# Mutating an antibody Fv against an ArsR family transcriptional regulator

The target was an ArsR family transcriptional regulator from Actinomycetes, possibly one domain of it: MAPVADLHTVLQALADPVRLEMVRRLAAGGDGPVRCSALYDGVSKSTASHHFKTLREAGITRRSYVDGVVHHTLRRDELEEALPGVVTSIVTALD

The starting Fv, numbered sequentially along its heavy chain (HC) and light chain (LC), was: VH: QVHLQQSGAELLRPGTSVKMSCKASGYTFTDYDIGWTKQRPGHGLEWIGDIYTLTGMANYNEKFKGKATLTADKSSSTAYMQFSSLTSEDSAIYYCARDWRRGFRRLTMAYWGQGTSVTVSS VL: DIILTQDELSNPVTSGESVSISCRSSKSLLNLRGNYRLNWFLQRPGQSPQLLIYLASNRFSGVSDRFSGSGSGTDFTLEISRVKAEDVGVYYCQQNYGLQITFGGGTKLEIK

Folding the sequences together gives this model.
Amino acid sequence: MAPVADLHTVLQALADPVRLEMVRRLAAGGDGPVRCSALYDGVSKSTASHHFKTLREAGITRRSYVDGVVHHTLRRDELEEALPGVVTSIVTALD
Amino acid sequence: QVHLQQSGAELLRPGTSVKMSCKASGYTFTDYDIGWTKQRPGHGLEWIGDIYTLTGMANYNEKFKGKATLTADKSSSTAYMQFSSLTSEDSAIYYCARDWRRGFRRLTMAYWGQGTSVTVSS
Amino acid sequence: DIILTQDELSNPVTSGESVSISCRSSKSLLNLRGNYRLNWFLQRPGQSPQLLIYLASNRFSGVSDRFSGSGSGTDFTLEISRVKAEDVGVYYCQQNYGLQITFGGGTKLEIK
């Protein structure tokens, strides 16, 4: 699992309307994993795969499996520790 | 002047599909989300879903996942909703509505189309 | 899912009087920004719905100051002062707190 990236990389990863929507849906799902299919309706699977990779490599999300189904989780505590207030403020702005 | 012009009334048989349109004018189409609602007589208003016209990403009422498909055509400034496997329960008036604020926001349906009446009968 | 409950009005309302319409939510609608994500709509007979109030208390552009919204947490009220014939219709509350948007069942306003 990648460490949380530097501020510039995290901000670049969030500077896309599709990735912002994915983060908004992850934040609305609470602290638990969210099914992959709930995060990308309306975009192609290959486009969605690229966006998930970008978020994951920036350390914003982690991937897991629940009953063999891919899920994603927003790494809230790790993001807050590494970049205090940054992702929390973005999540609040999306609310 | 914000205007949403919906397609005309539809009379359809069970088991078929329908694709209705919502043509937007008076604003920049990709700046705002479009939401869709269903109204059956005696059942009030029911949210179906909404689409972010810039990206094509949709958010669906779980009840309508697999039933409704939302799309947007940027070149014609038109949003579409397709219903599949029609039953008499789908007989309703369907409204499109534009969000009141620009950008990536929680949907607040401020500007409504006139509605599309759908009747499903054998 | 967040359930919104609206009570029926017991009697038709006399023109010129005030009326209160209630909406109760199964869950608090207070978001992270300190706003209550509860909206009010009016649907007049034969017409599309129209937005009256957003974020519990803000009048939408062009809406008469006879309409006012209030409430907090789970309990919300729409007040209509000096009720007119044009106010006849069904009033819906609607929440956009969660990603699953829901409407209340509606409250019919009639004038005798």

Nothing was measured in a lab: every structure and every effect here is a computed prediction.

## HC R106K

Introduced into the binder, HC R106K left the predicted affinity about the same. Arg106, in CDR-H3, formed a salt bridge with target Asp95 while lying near the like charge of target Arg24. Lysine did both and also rested against Asp95, and neighbouring HC Arg105 gained contact with target Glu21. Either basic side chain apparently served, and the starting design remained the parent.

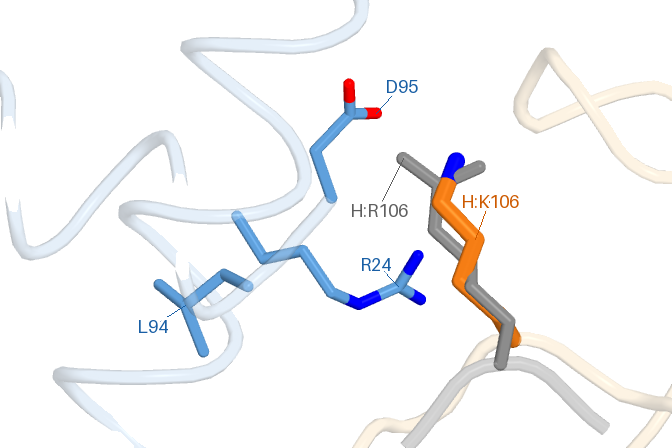
HC R106K is shown with the old side chain in gray, the new one in orange and target Arg24, Leu94 and Asp95 in blue. Only one of the repeated predictions is pictured each time, with dashes for its possible hydrogen bonds; a bond that most other predictions lack is treated as absent in the text.

## HC Y52W + G56Y + M57Y + F104L

When HC Y52W + G56Y + M57Y + F104L was introduced, the modelled complex was far weaker. In the parent's CDR-H2, Tyr52 grazed target Pro17, Gly56 grazed target Asp41 and Gly42, and Met57 lay against target Val18 and Glu21. HC Phe104 met target Leu20 and Glu21. The mutant could not be placed reliably, so crowding by three larger CDR-H2 side chains is only a possible cause.

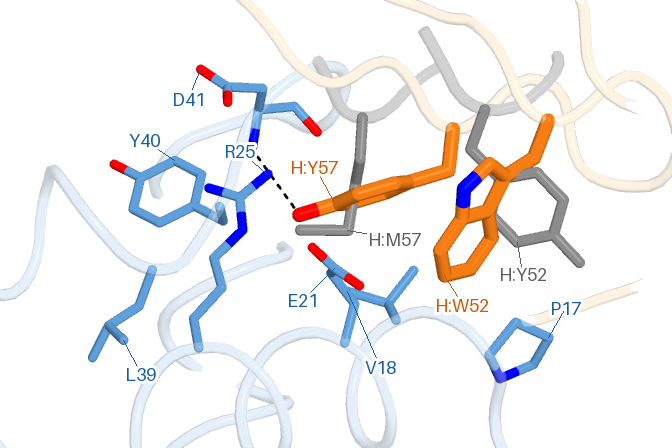
HC M57Y and Y52W appear with target residues including Pro17, Val18, Glu21 and Asp41.

## HC A58V

The sequence containing HC A58V was predicted to bind the target more tightly. Ala58, in CDR-H2, used its backbone to hydrogen-bond with target Arg25 and the backbone of target Asp41. Valine kept both bonds and added packing against Asp41, probably because its branched side chain filled spare room without disturbing the loop. This mutant became the parent.

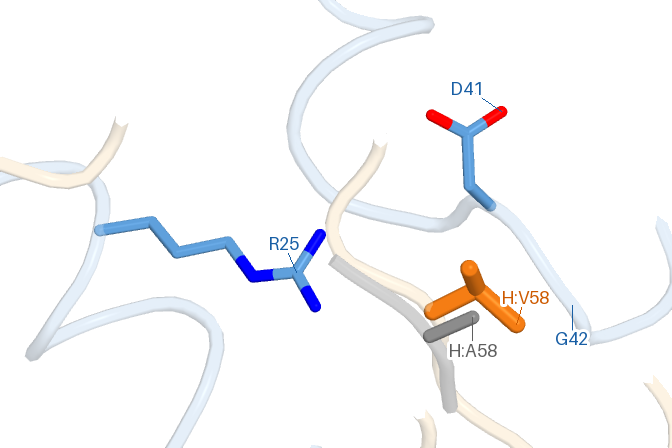
HC A58V is drawn beside target Arg25, Asp41 and Gly42.

## HC V58H + F104L + R106Q + LC R33T

For the HC V58H + F104L + R106Q + LC R33T mutant, the computed strength of binding shrank sharply. The mutations replaced the newly gained valine, the HC Arg106 charge that paired with target Asp95, and LC Arg33, which lay along target Thr92 and Asp95. HC Phe104 only brushed target Leu94 in this parent. No dependable structure emerged, and the loss could not be assigned to one mutation.

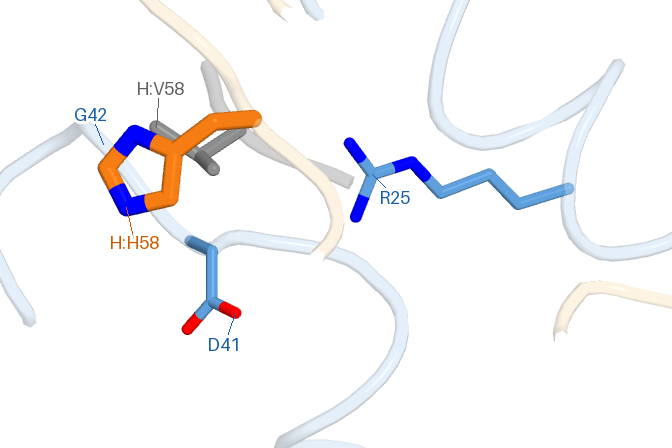
HC V58H is shown with target Arg25, Asp41 and Gly42.

## LC R33D

All told, the LC R33D mutant was expected to bind far more weakly. Arg33, in CDR-L1, had packed against target Thr92 and Asp95. The new contacts were uncertain, but a short acidic side chain would plausibly lose that packing and repel Asp95.

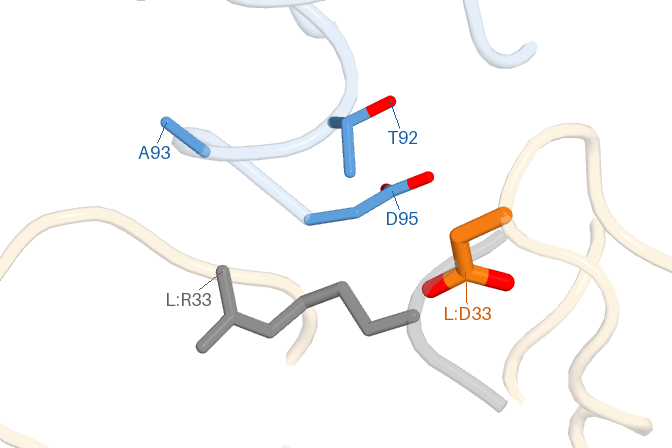
LC R33D appears next to target Thr92, Ala93 and Asp95.

## LC L99A

With LC L99A applied, predicted binding was greatly reduced. Leu99, in CDR-L3, covered target Arg25 and Ala28, whereas alanine reached only Arg25, and the antibody shifted on the target. HC Val58 lost its hydrogen bond to Arg25, while HC Leu54 and Thr55 came away from target Pro17 and Val18, respectively.

New contacts from HC Met57, Asn59 and Arg106, to target Pro17, Arg25 and Arg24 in turn, did not compensate. The leucine's bulk seemed to help seat both chains.

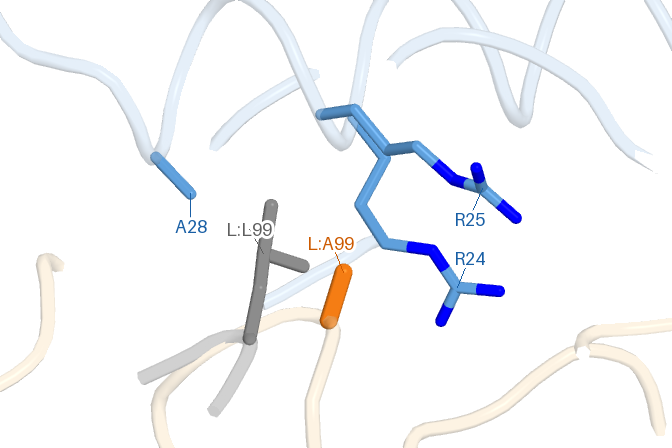
LC L99A is drawn with target Arg24, Arg25 and Ala28.

## HC M57L + R106G + LC L32F + R33D

Introduced together, HC M57L + R106G + LC L32F + R33D severely compromised the predicted affinity. HC Met57 had contacted target Val18 and Glu21, and the other three residues had all engaged target Asp95. The mutant had no trustworthy binding geometry. Since LC R33D was very damaging alone, the result said little about its companions.

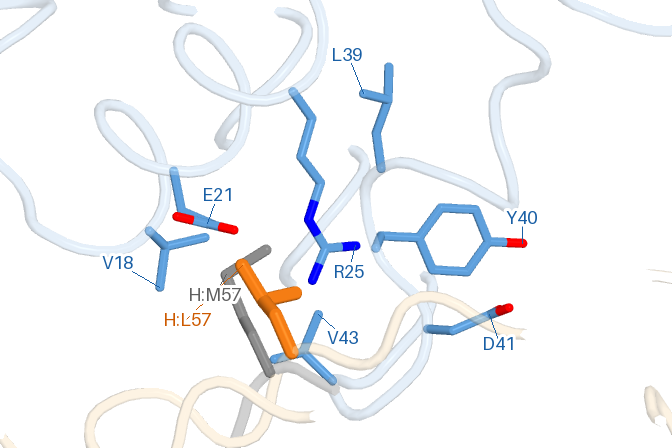
HC M57L is shown among target residues including Val18, Glu21, Arg25 and Val43.

## HC R105H + LC N31Y + R37P + L99R

When HC R105H + LC N31Y + R37P + L99R was introduced, the computed complex was much weaker. HC Arg105 had formed a salt bridge with target Glu21 and a backbone hydrogen bond to target Arg24. LC Asn31 and Arg37 had both hydrogen-bonded to the backbone of target Asp95, and LC Leu99 had covered target Arg25 and Ala28. The new arrangement was unresolved, but several polar links may have broken at once; proline, for one, cannot donate a hydrogen bond.

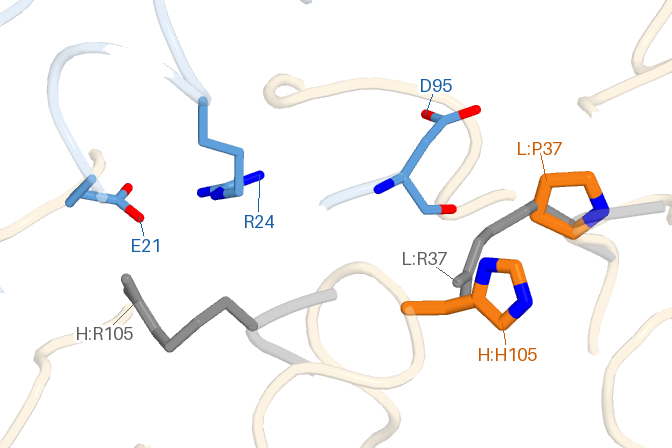
HC R105H and LC R37P are laid onto the parent's pose beside target Glu21, Arg24 and Asp95.

## HC G56M + F104W + LC N31S + R37F

The sequence containing HC G56M + F104W + LC N31S + R37F was modelled as binding far more loosely. The larger HC residues still only skimmed the target. LC Ser31 scarcely reached target Asp95, and LC Phe37 leaned on it, so the hydrogen bonds from both positions to its backbone were gone. That loss was a likely cause, although no mutation was isolated.

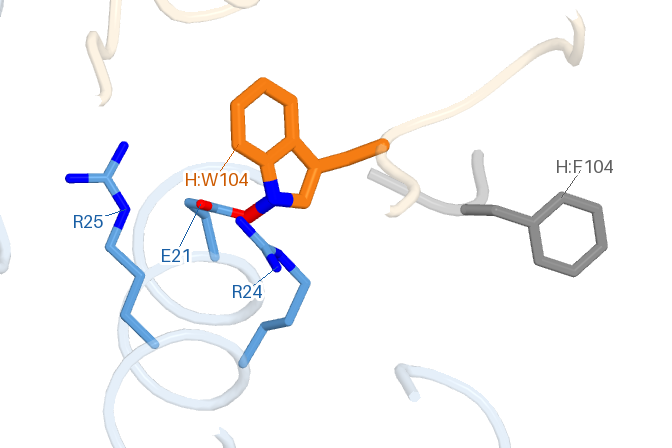
HC F104W appears with target Glu21, Arg24 and Arg25, with the parent laid onto the mutant's pose.

## LC R33S

For the LC R33S mutant, the predicted strength of binding fell. Arginine had stretched along target Thr92 and Asp95, while serine made only glancing contact with Thr92. The penalty was smaller than with aspartate, consistent with losing reach and positive charge without adding repulsion.

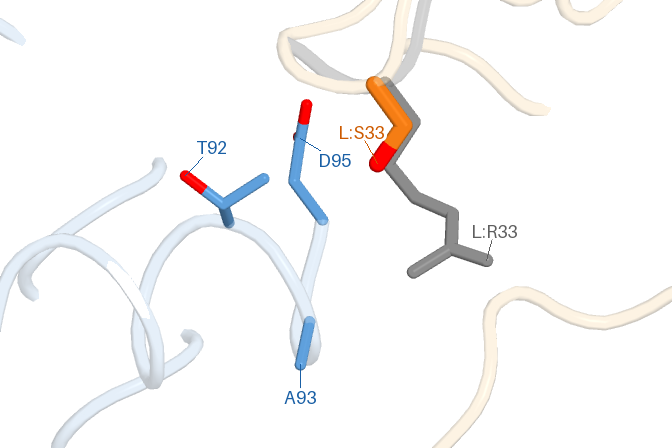
LC R33S is drawn beside target Thr92, Ala93 and Asp95.

## HC R106L

Overall, the HC R106L mutant was computed to bind much more weakly. The salt bridge to target Asp95 disappeared, and leucine found no lasting contact in its place. As lysine had been tolerated, a long, positively charged side chain appeared to matter here, despite nearby target Arg24.

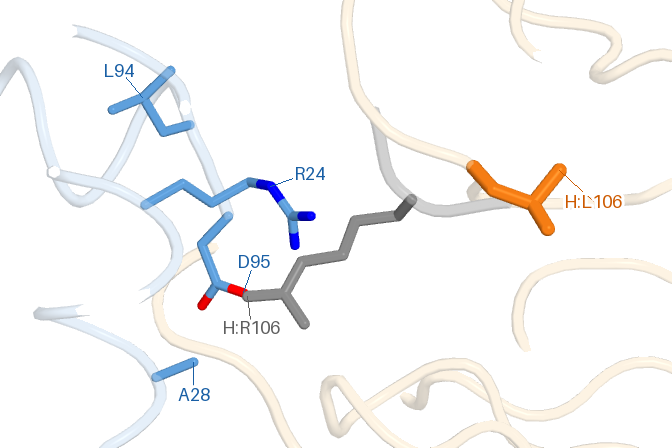
HC R106L is shown with target Arg24, Ala28, Leu94 and Asp95.

## LC R33T

With LC R33T applied, modelled binding was reduced. Like serine, threonine gave up the packing against target Asp95 and only grazed target Thr92. Its extra methyl group was apparently no substitute for arginine's length and charge.

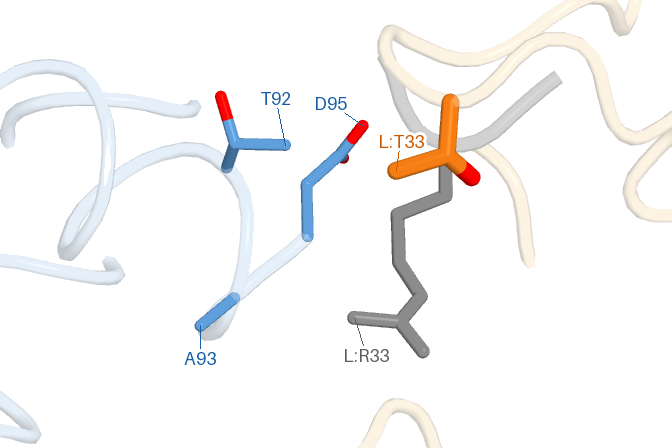
LC R33T appears alongside target Thr92, Ala93 and Asp95.

## LC L99R

Introduced into the parent, LC L99R gave a lower predicted affinity. Arginine still lay against target Arg25 and added a hydrogen bond to the backbone of target Ala38, but it lost target Ala28 and brought two positive charges together. Elsewhere, HC Phe104 gained contact with target Glu21 and HC Leu54 left target Pro17. Retained bulk may explain why arginine cost less than alanine.

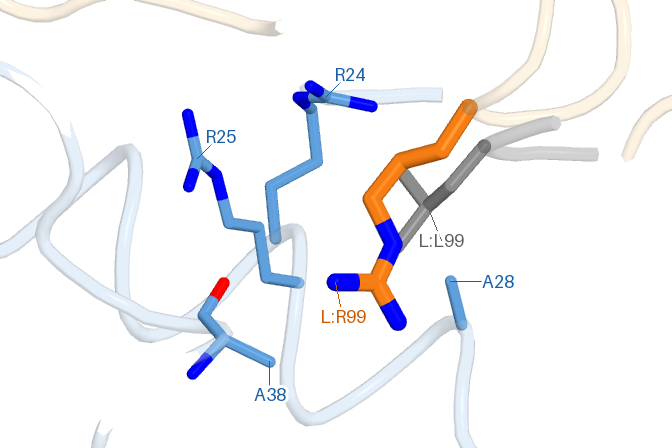
LC L99R is drawn with target Arg24, Arg25, Ala28 and Ala38.

## HC Y32H + D99E + F104G + LC N35T

When HC Y32H + D99E + F104G + LC N35T was introduced, the predicted complex was tighter. Of these positions only HC 104 touched the target with any regularity, and only lightly, so direct contacts did not explain the gain.

Elsewhere, HC Tyr52 settled against target Glu21, and HC Arg101 formed a salt bridge with that glutamate, though it also approached target Arg24. HC Arg106 lost its salt bridge to target Asp95. CDR-H3 may have rearranged, but no single mutation could be credited. This mutant, which retained HC A58V, became the parent.

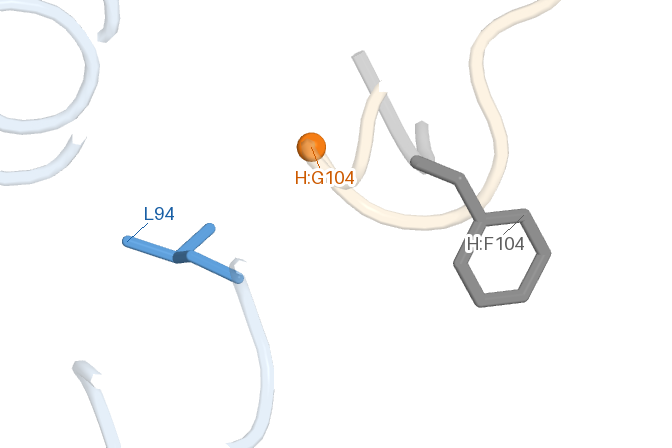
HC F104G is shown near target Leu94.

## HC L54Y + V58T + LC R33K + L99F

The sequence containing HC L54Y + V58T + LC R33K + L99F was predicted to bind far more loosely. All four replaced residues had packed against the target, at Pro17, Asp41, Thr92 and Asp95, and Arg25 and Ala28, respectively. The aromatic rings may have been too bulky, but without a reliable placement the cause remained open.

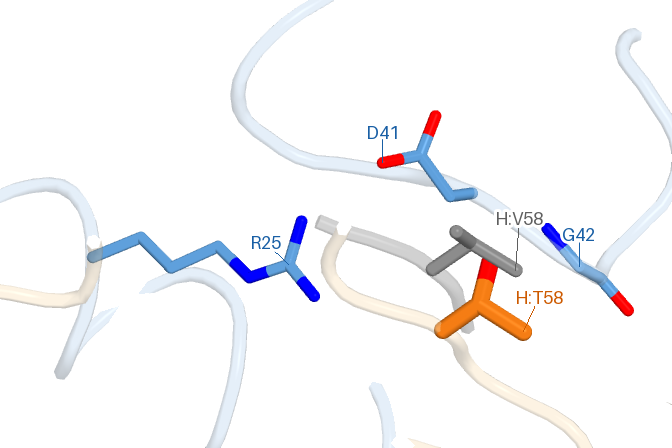
HC V58T appears with target Arg25, Asp41 and Gly42.

## HC T55E + V58W + R101D + LC L32Y

For the HC T55E + V58W + R101D + LC L32Y mutant, the expected strength of binding dropped steeply. HC Thr55 had rested on nonpolar target Pro17 and Val18, and HC Arg101 had paired with target Glu21, so acids probably suited neither site. HC Val58 and LC Leu32, which fitted against target Asp41 and Asp95 respectively, both became larger rings. The mutant's structure was too uncertain to separate these effects.

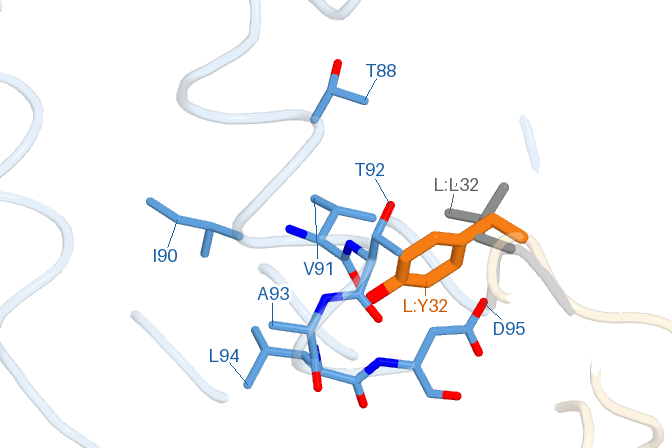
LC L32Y is laid onto the parent's pose beside target residues including Val91, Thr92, Leu94 and Asp95.

## The resulting design

The best design carried HC Y32H + A58V + D99E + F104G + LC N35T. Its interface was modelled with confidence, and its predicted binding was far better than the starting design's.

Its sequence was: VH: QVHLQQSGAELLRPGTSVKMSCKASGYTFTDHDIGWTKQRPGHGLEWIGDIYTLTGMVNYNEKFKGKATLTADKSSSTAYMQFSSLTSEDSAIYYCAREWRRGGRRLTMAYWGQGTSVTVSS VL: DIILTQDELSNPVTSGESVSISCRSSKSLLNLRGTYRLNWFLQRPGQSPQLLIYLASNRFSGVSDRFSGSGSGTDFTLEISRVKAEDVGVYYCQQNYGLQITFGGGTKLEIK

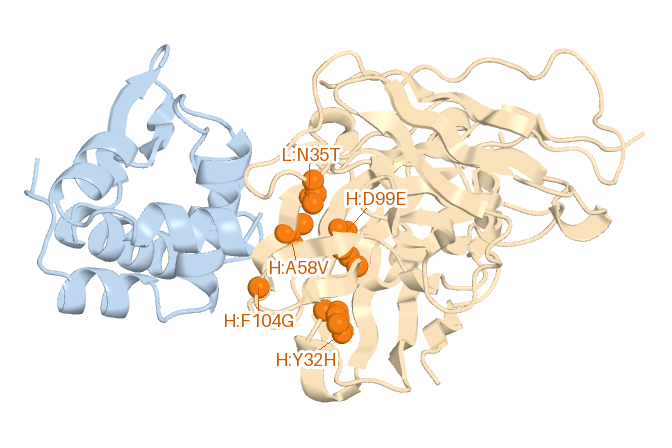
The whole final complex shows the target in pale blue and the binder in pale orange, with side chains that differ from the start as orange spheres.

## What this target wants from a binder

The predictions favored a compact CDR-H2, with HC Tyr52, Leu54, Thr55 and Met57 covering target Pro17, Val18 and Glu21. At HC 58 they preferred valine, which packed against target Asp41 and was the only gain traced to one mutation. Framework HC Tyr60 and Lys65 also engaged that aspartate.

Around target Asp95 they favored hydrogen-bond donors at LC 31 and 37, leucine at LC 32 and a long, basic arginine at LC 33. The evidence was firmest for Arg33, which was tested alone. LC 99 did best with leucine spanning target Arg25 and Ala28.

In CDR-H3 they favored basic residues, whose partners could change. HC Arg101 ended up paired with target Glu21 and HC Arg105 on target Leu94 and Asp95, while HC 106 had accepted lysine but not leucine.

The predictions argued against short or acidic residues at LC 33 and small or positively charged ones at LC 99. They also discouraged replacing several contacting residues at once: the only combination that helped changed positions with little or no target contact.